The target is a bacterial ribbon-helix-helix domain protein, the antitoxin component of a toxin-antitoxin system.

Target sequence: MARIIIEPESASNLRNLVSLAVENQLKIMEFGIAKTRRKLLEMEQKIGMNSRDFYERFQKGELGDDLKFIRWAGECETLERLERDYAELQGMELCS

Starting nanobody, numbered sequentially along the chain: QLQLVESGGGLVQPGGSLRLSCEASGFVSDLRLMYWYRQAPGKQRELVAFIITDDITDYADSVKGRFTISRDNAKNTVYLQMNSLRPEDTAIYYCAKLYARGGGSEAYWGKGTPVTVSS

Here is the predicted structure of the unmutated complex.
Amino acid sequence: MARIIIEPESASNLRNLVSLAVENQLKIMEFGIAKTRRKLLEMEQKIGMNSRDFYERFQKGELGDDLKFIRWAGECETLERLERDYAELQGMELCS
Amino acid sequence: QLQLVESGGGLVQPGGSLRLSCEASGFVSDLRLMYWYRQAPGKQRELVAFIITDDITDYADSVKGRFTISRDNAKNTVYLQMNSLRPEDTAIYYCAKLYARGGGSEAYWGKGTPVTVSS
Repeated sequence: MARIIIEPESASNLRNLVSLAVENQLKIMEFGIAKTRRKLLEMEQKIGMNSRDFYERFQKGELGDDLKFIRWAGECETLERLERDYAELQGMELCS
Repeated sequence: QLQLVESGGGLVQPGGSLRLSCEASGFVSDLRLMYWYRQAPGKQRELVAFIITDDITDYADSVKGRFTISRDNAKNTVYLQMNSLRPEDTAIYYCAKLYARGGGSEAYWGKGTPVTVSS
């Protein structure tokens, strides 16, 4: 669990501002995740392959460098980063 | 660690309904970013539905209009309401919280609950 410590303990306005900033960032990430997941669902349906299997094969060079596969891999990587960062930020605790 | 337990599967006739539950336990304060997957015998596991928040949900095209994902944070439970079931919906259903795929991911999966749709 990640922790952020706000000092001095009496800095209640700063704590509120940081909490609001974190909430806003989480909302931005939520929309990004949903948008990326929708794109991945569409690509999976078109090709008939789930994105996990696609990405593993793409990383091994088994699929070549078609633009659609490069775009699909980019979406997989974007999702990975967003989901990881979202989970880390969501699990953060503000401490005084 | 986070643990996920699915329930509510069973045998049902075409056109019927089931409600699946996924109860989370462990260090969970909020059931954001939860997924339902399914895997039919001999097929790849596929994403069925996800819920980011109560207002942000989406579905695979094959289940849109028939399935509804929802959550109850007080019960630490995510639901999948499955209506107008078809034989093609036969699968083991898993709930999951996924963090990443290509960079060394942390994924929490349930054991799955089987759903069989047949006459």

All structures and binding outcomes here are computer predictions, not measurements.

The first round tries T53->G in the binder's CDR2, where threonine only grazes target E30. The replacement is likely to be highly beneficial for binding, and it becomes the reference, the best design so far on which later rounds build. Glycine makes little contact itself, but binder D54 gains a salt bridge to target K27, binder Y37 and F50 add contacts, and several interactions with target R38 fall away. Removing the side chain may let the loop settle differently.

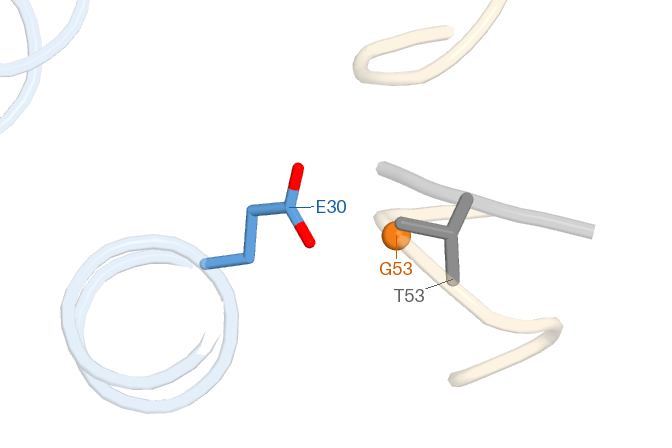
T53->G beside target E30, with the old side chain in gray, the new residue in orange and the target in blue. The close-ups each come from a single predicted structure, whose polar contacts are dashed; the text counts only contacts that most of the models share.

G104->I changes a CDR3 glycine that brushes target A87. Predicted binding stays put, and so does the reference. Isoleucine finds no lasting partner, so its extra hydrophobic surface probably goes unused.

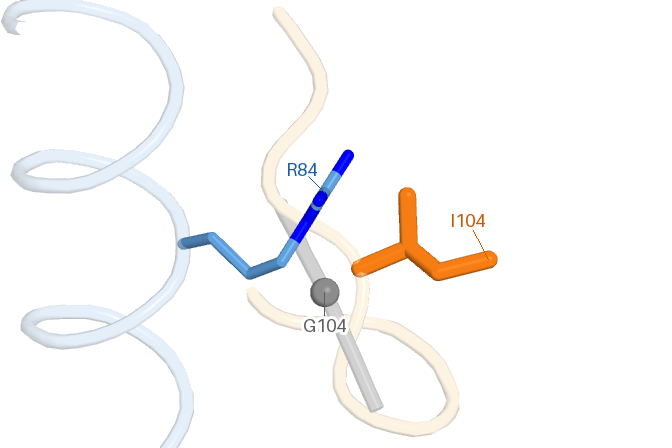
G104->I, shown with target R84.

R32->W + F50->H replaces an arginine salt-bridged to target E30 and a phenylalanine resting against target A34, R37 and L41. This variant probably binds far less strongly and is dropped. It cannot be placed reliably on the target, and the blame cannot be divided between the two replacements.

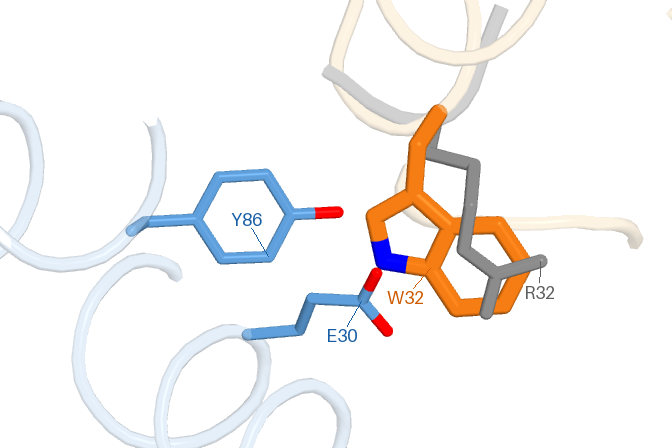
R32->W with target E30 and Y86, the variant overlaid on the earlier pose.

F50->I alone swaps out that same ring against target A34, R37 and L41. Binding is expected to decrease relative to the reference, so F50 stays. Isoleucine reaches only target R37, and binder Q44 and D54 lose polar contacts. The shorter, branched side chain seems to cover this helix face less well.

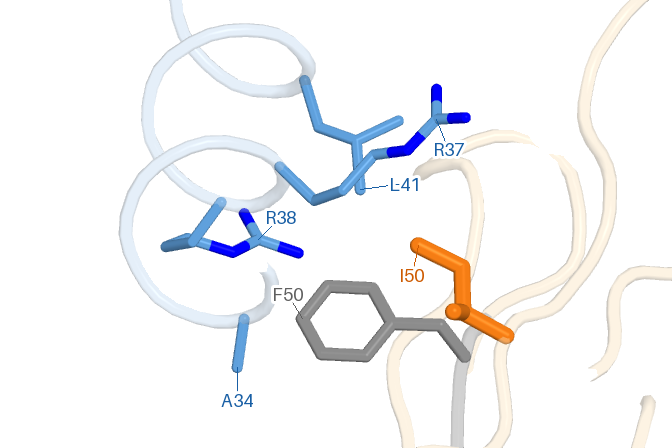
F50->I among target A34, R37, R38 and L41.

L33->Q + A107->D changes a CDR1 leucine lying against target I33 and Y86, and a CDR3 alanine with no stable contact. Predicted recognition of the target is better, and both replacements join the reference. Binder Q33 still touches target I33 and adds a hydrogen bond to target E83, while binder D107 forms a salt bridge with target R52. Either polar pairing, or both, could explain the gain.

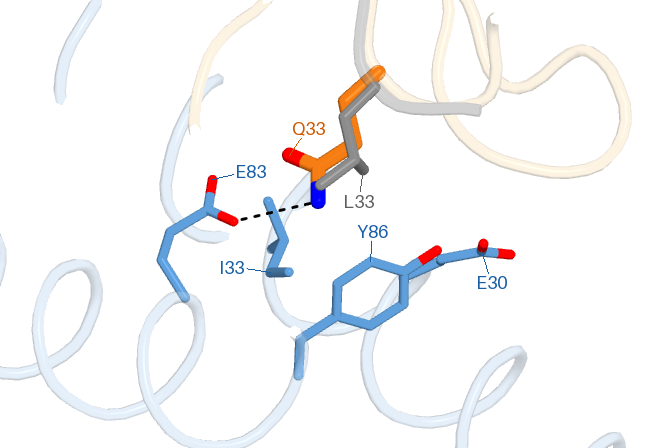
L33->Q with target E30, I33, E83 and Y86.

D58->E lengthens a CDR2 acid that leans on target R38 and pairs with its charge. The variant shows essentially unchanged binding in the prediction, and the reference keeps aspartate. Glutamate makes the same contacts, suggesting that the flexible arginine accommodates either length.

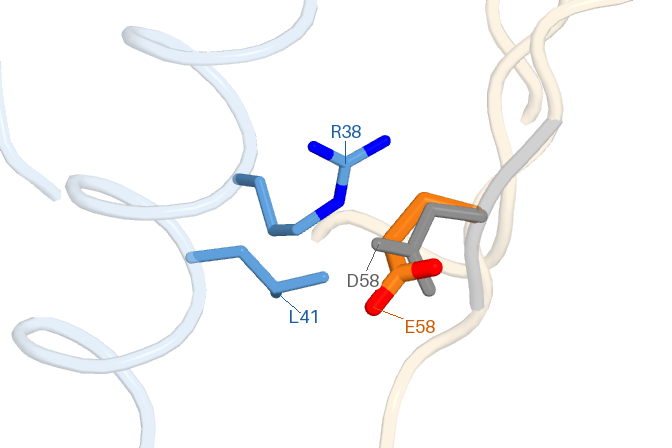
D58->E beside target R38 and L41.

D107->K reverses the charge of the residue paired with target R52. This is likely detrimental to binding and is not kept. The salt bridge disappears, lysine sits near the positive target R37, and binder Q33 loses its hydrogen bond. Trading attraction for repulsion is a plausible cause.

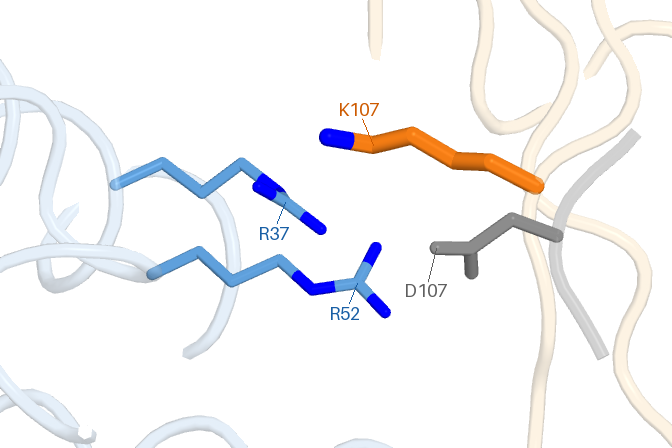
D107->K with target R37 and R52.

The next round tries L98->Q + G102->I in CDR3, where leucine skims target R37 and glycine has no regular partner. Computed binding holds steady, and neither is adopted. Glutamine makes only glancing contacts, while isoleucine settles against target Y55 and C76. The contacts do not explain why this added packing brings no benefit.

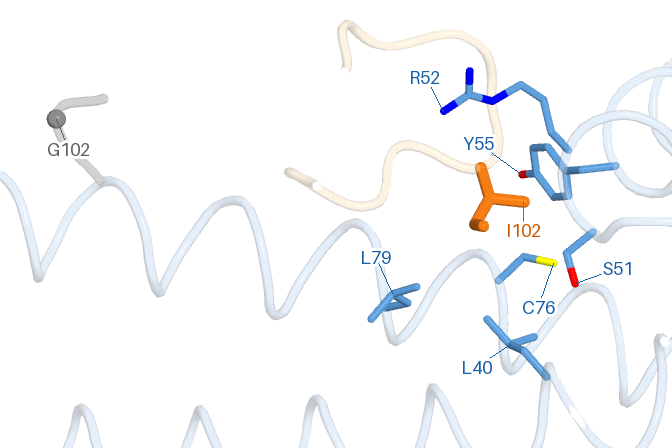
G102->I near target R52, Y55 and C76, with the old binder overlaid on the new pose.

Q33->L + G53->S replaces the glutamine contacting target I33 and E83, along with the glycine beside target E30. The variant probably binds much less strongly and is set aside. Leucine returns to target I33 and Y86 but cannot make glutamine's hydrogen bond. Serine hardly touches the target, yet binder D54 loses its bridge to target K27. A disturbed CDR2 may contribute, though this round does not separate the replacements.

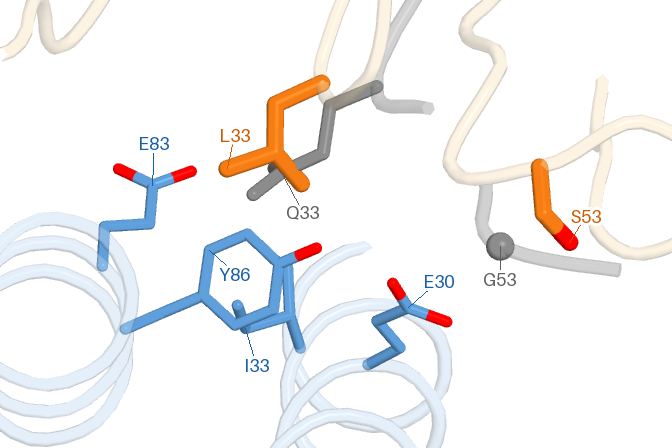
Q33->L + G53->S with target E30, I33, E83 and Y86.

Q33->N shortens the side chain that touches target I33 and hydrogen-bonds to target E83. Binding is expected to fall below the reference, which retains glutamine. Asparagine only brushes its neighbors and makes no such bond, apparently because its amide falls short.

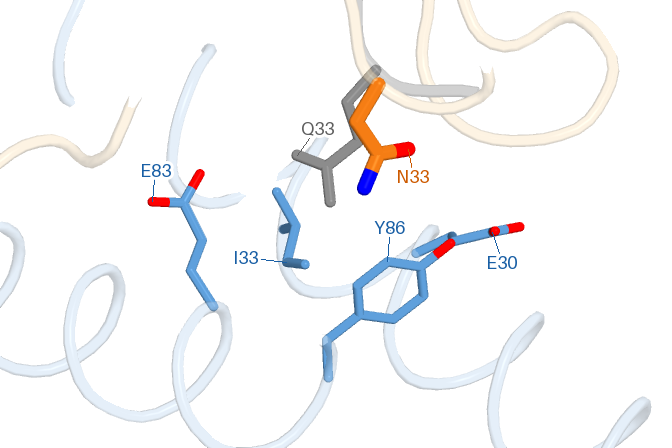
Q33->N among target E30, I33, E83 and Y86.

G53->L puts a large side chain where glycine lightly meets target E30. Predicted recognition is far poorer, so glycine stays. No trustworthy bound arrangement emerges. Together with the threonine and serine variants, this suggests that the loop needs either the space or the backbone freedom that glycine offers.

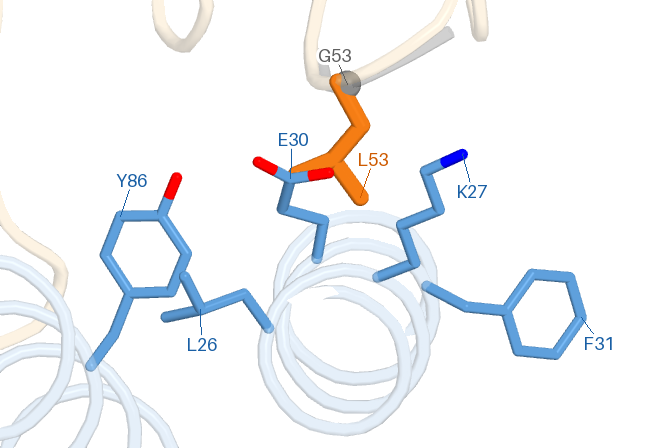
G53->L near target K27, E30 and F31, the variant overlaid on the earlier pose.

Y35->H changes a tyrosine that both lies against and hydrogen-bonds to target R37. The variant shows poorer modelled binding and is not carried forward. Histidine keeps both kinds of contact, but binder Q33 and D54 lose their links to target E83 and K27, respectively. The smaller ring may alter how the surrounding interface sits.

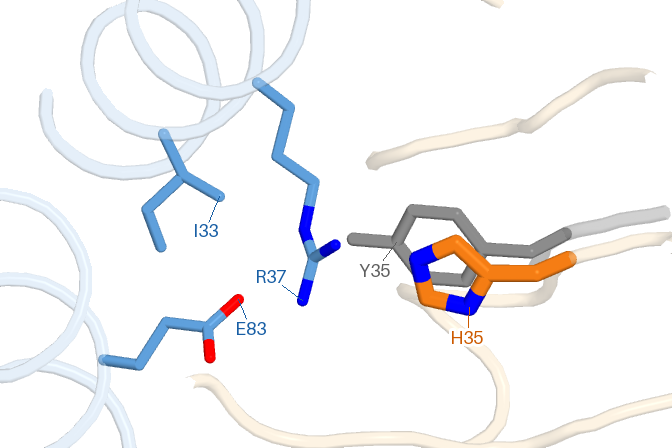
Y35->H with target I33, R37 and E83.

Y35->W tries a larger ring in place of the same tyrosine on target R37. It is likely to be severely detrimental to binding, and tyrosine remains. Tryptophan still packs there but lacks the hydrogen bond, and binder F50 loses touch with target A34. Both ring size and polar geometry appear to matter.

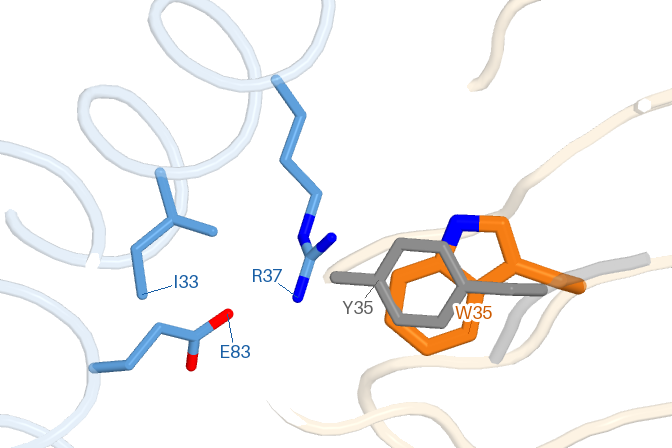
Y35->W beside target I33, R37 and E83.

F50->S + R101->L removes the ring covering target A34 and R37 and replaces a CDR3 arginine that has no persistent contact. Predicted binding stays about where it was, leaving the reference unchanged. Serine makes no stable contact and binder D107 loses its salt bridge, but leucine nestles against target R52, Y55 and C76. That patch and new hydrogen bonds elsewhere may offset the losses, though neither replacement is tested alone.

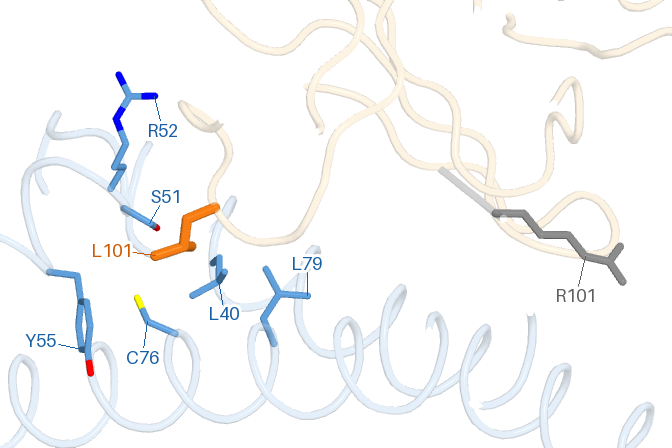
R101->L near target R52, Y55 and C76, with the old binder overlaid on the new pose.

F50->R puts a positive charge in place of the ring on target A34 and R37. This variant probably binds far more weakly and is discarded. The binder adopts a different pose, with the new arginine bridging to target E83 but also close to target R37. Repulsion and lost packing may outweigh the new salt bridge.

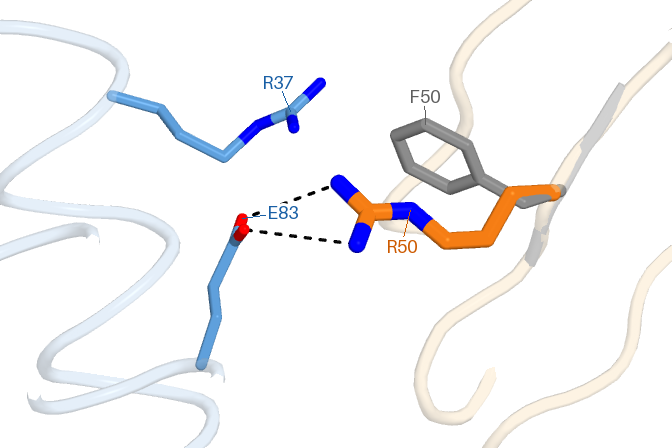
F50->R with target R37 and E83, the old binder overlaid on the new pose.

I56->L reshapes a CDR2 side chain that sits against target F31 and A34. Binding is expected to stay level with the reference, which keeps isoleucine. Leucine covers the same residues, so this hydrophobic patch seems to accept either branching pattern.

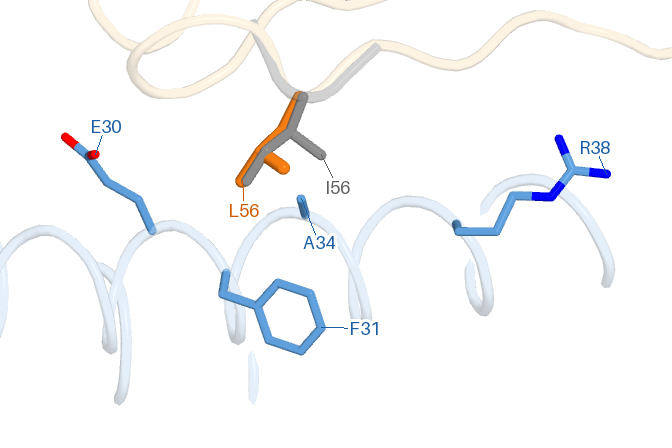
I56->L among target E30, F31, A34 and R38.

R101->H returns to the CDR3 arginine with no settled partner. Recognition is predicted to remain intact, and the reference stands. Histidine does not engage the target either, which probably explains the indifference.

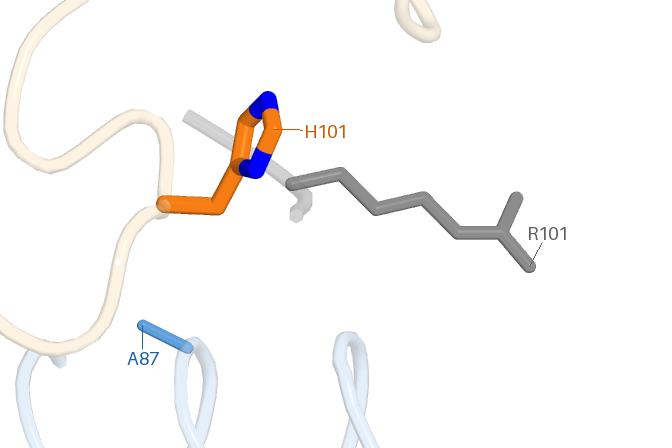
R101->H with target A87, the old binder overlaid on the new pose.

T57->Q changes a CDR2 threonine in faint contact with target R38. The variant shows poorer computed binding and is left behind. Glutamine finds no firm contact, binder K64 comes near the like-charged target R38, and binder Q33 slips off target I33. The effect looks indirect, perhaps because threonine supports the local backbone shape.

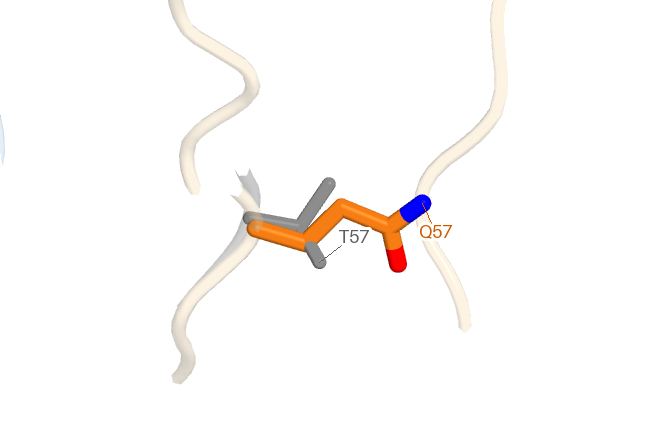
T57->Q, with no target residue near enough to draw.

V28->T + Y99->D alters a CDR1 valine without a stable contact and a CDR3 tyrosine resting on target E83. The pair is likely neutral for binding and is not adopted. Threonine remains unengaged and aspartate only grazes target E83, suggesting that the tyrosine's packing contributes little.

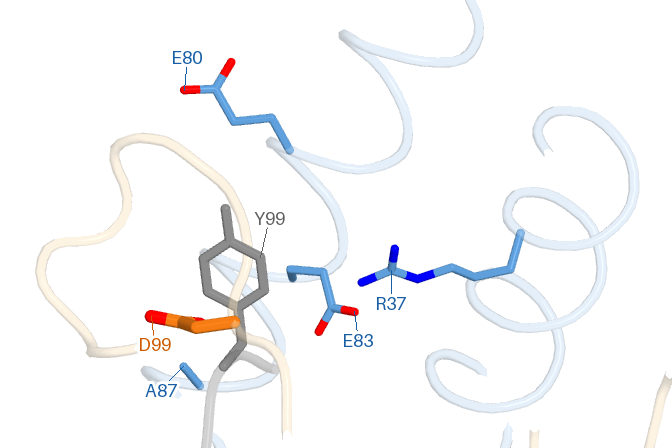
Y99->D with target R37, E80, E83 and A87.

The best design overall carries T53->G + L33->Q + A107->D and is predicted to bind far better than the starting nanobody.

Its sequence: QLQLVESGGGLVQPGGSLRLSCEASGFVSDLRQMYWYRQAPGKQRELVAFIIGDDITDYADSVKGRFTISRDNAKNTVYLQMNSLRPEDTAIYYCAKLYARGGGSEDYWGKGTPVTVSS

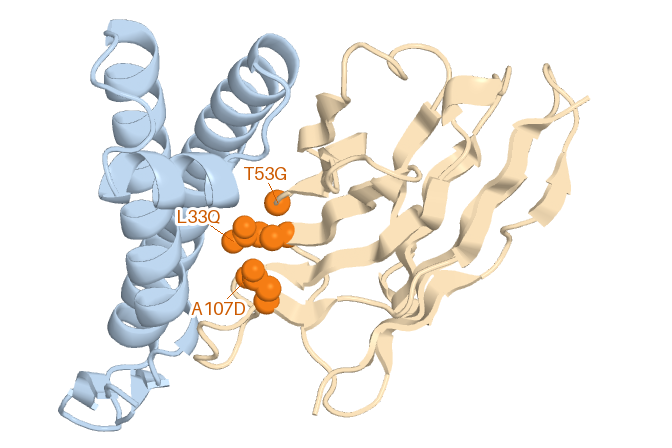
The whole final complex, with the target in pale blue, the binder in pale orange and side chains that differ from the start as orange spheres.

The predictions favor a binder that covers the target's helical face with well-fitted side chains and matches the charges around it. At the center, binder Y35 and F50 meet target R37, while binder I52 and I56 gather around target A34, with leucine equally acceptable at 56. Glutamine at binder position 33 has the reach to bond with target E83, and position 53 does best as glycine despite making almost no contact.

Around that center, the favored design pairs binder D54, D58 and D107 with target K27, R38 and R52, respectively, and binder R32 with target E30. Either acid serves at 58. The framework takes part too, with binder Q44 bonding to target N50 and D53, and binder L47 resting on target L41.

The predictions argue against positive charge at binder positions 50 and 107, a side chain at 53, a shorter amide at 33, histidine or tryptophan at 35, and glutamine at 57. Losing the ring at 50 is tolerated only in the variant that also carries leucine at 101. The replacements tried at 28, 98, 99, 101, 102 and 104 all occur in variants with about level predicted binding, even where they add contacts.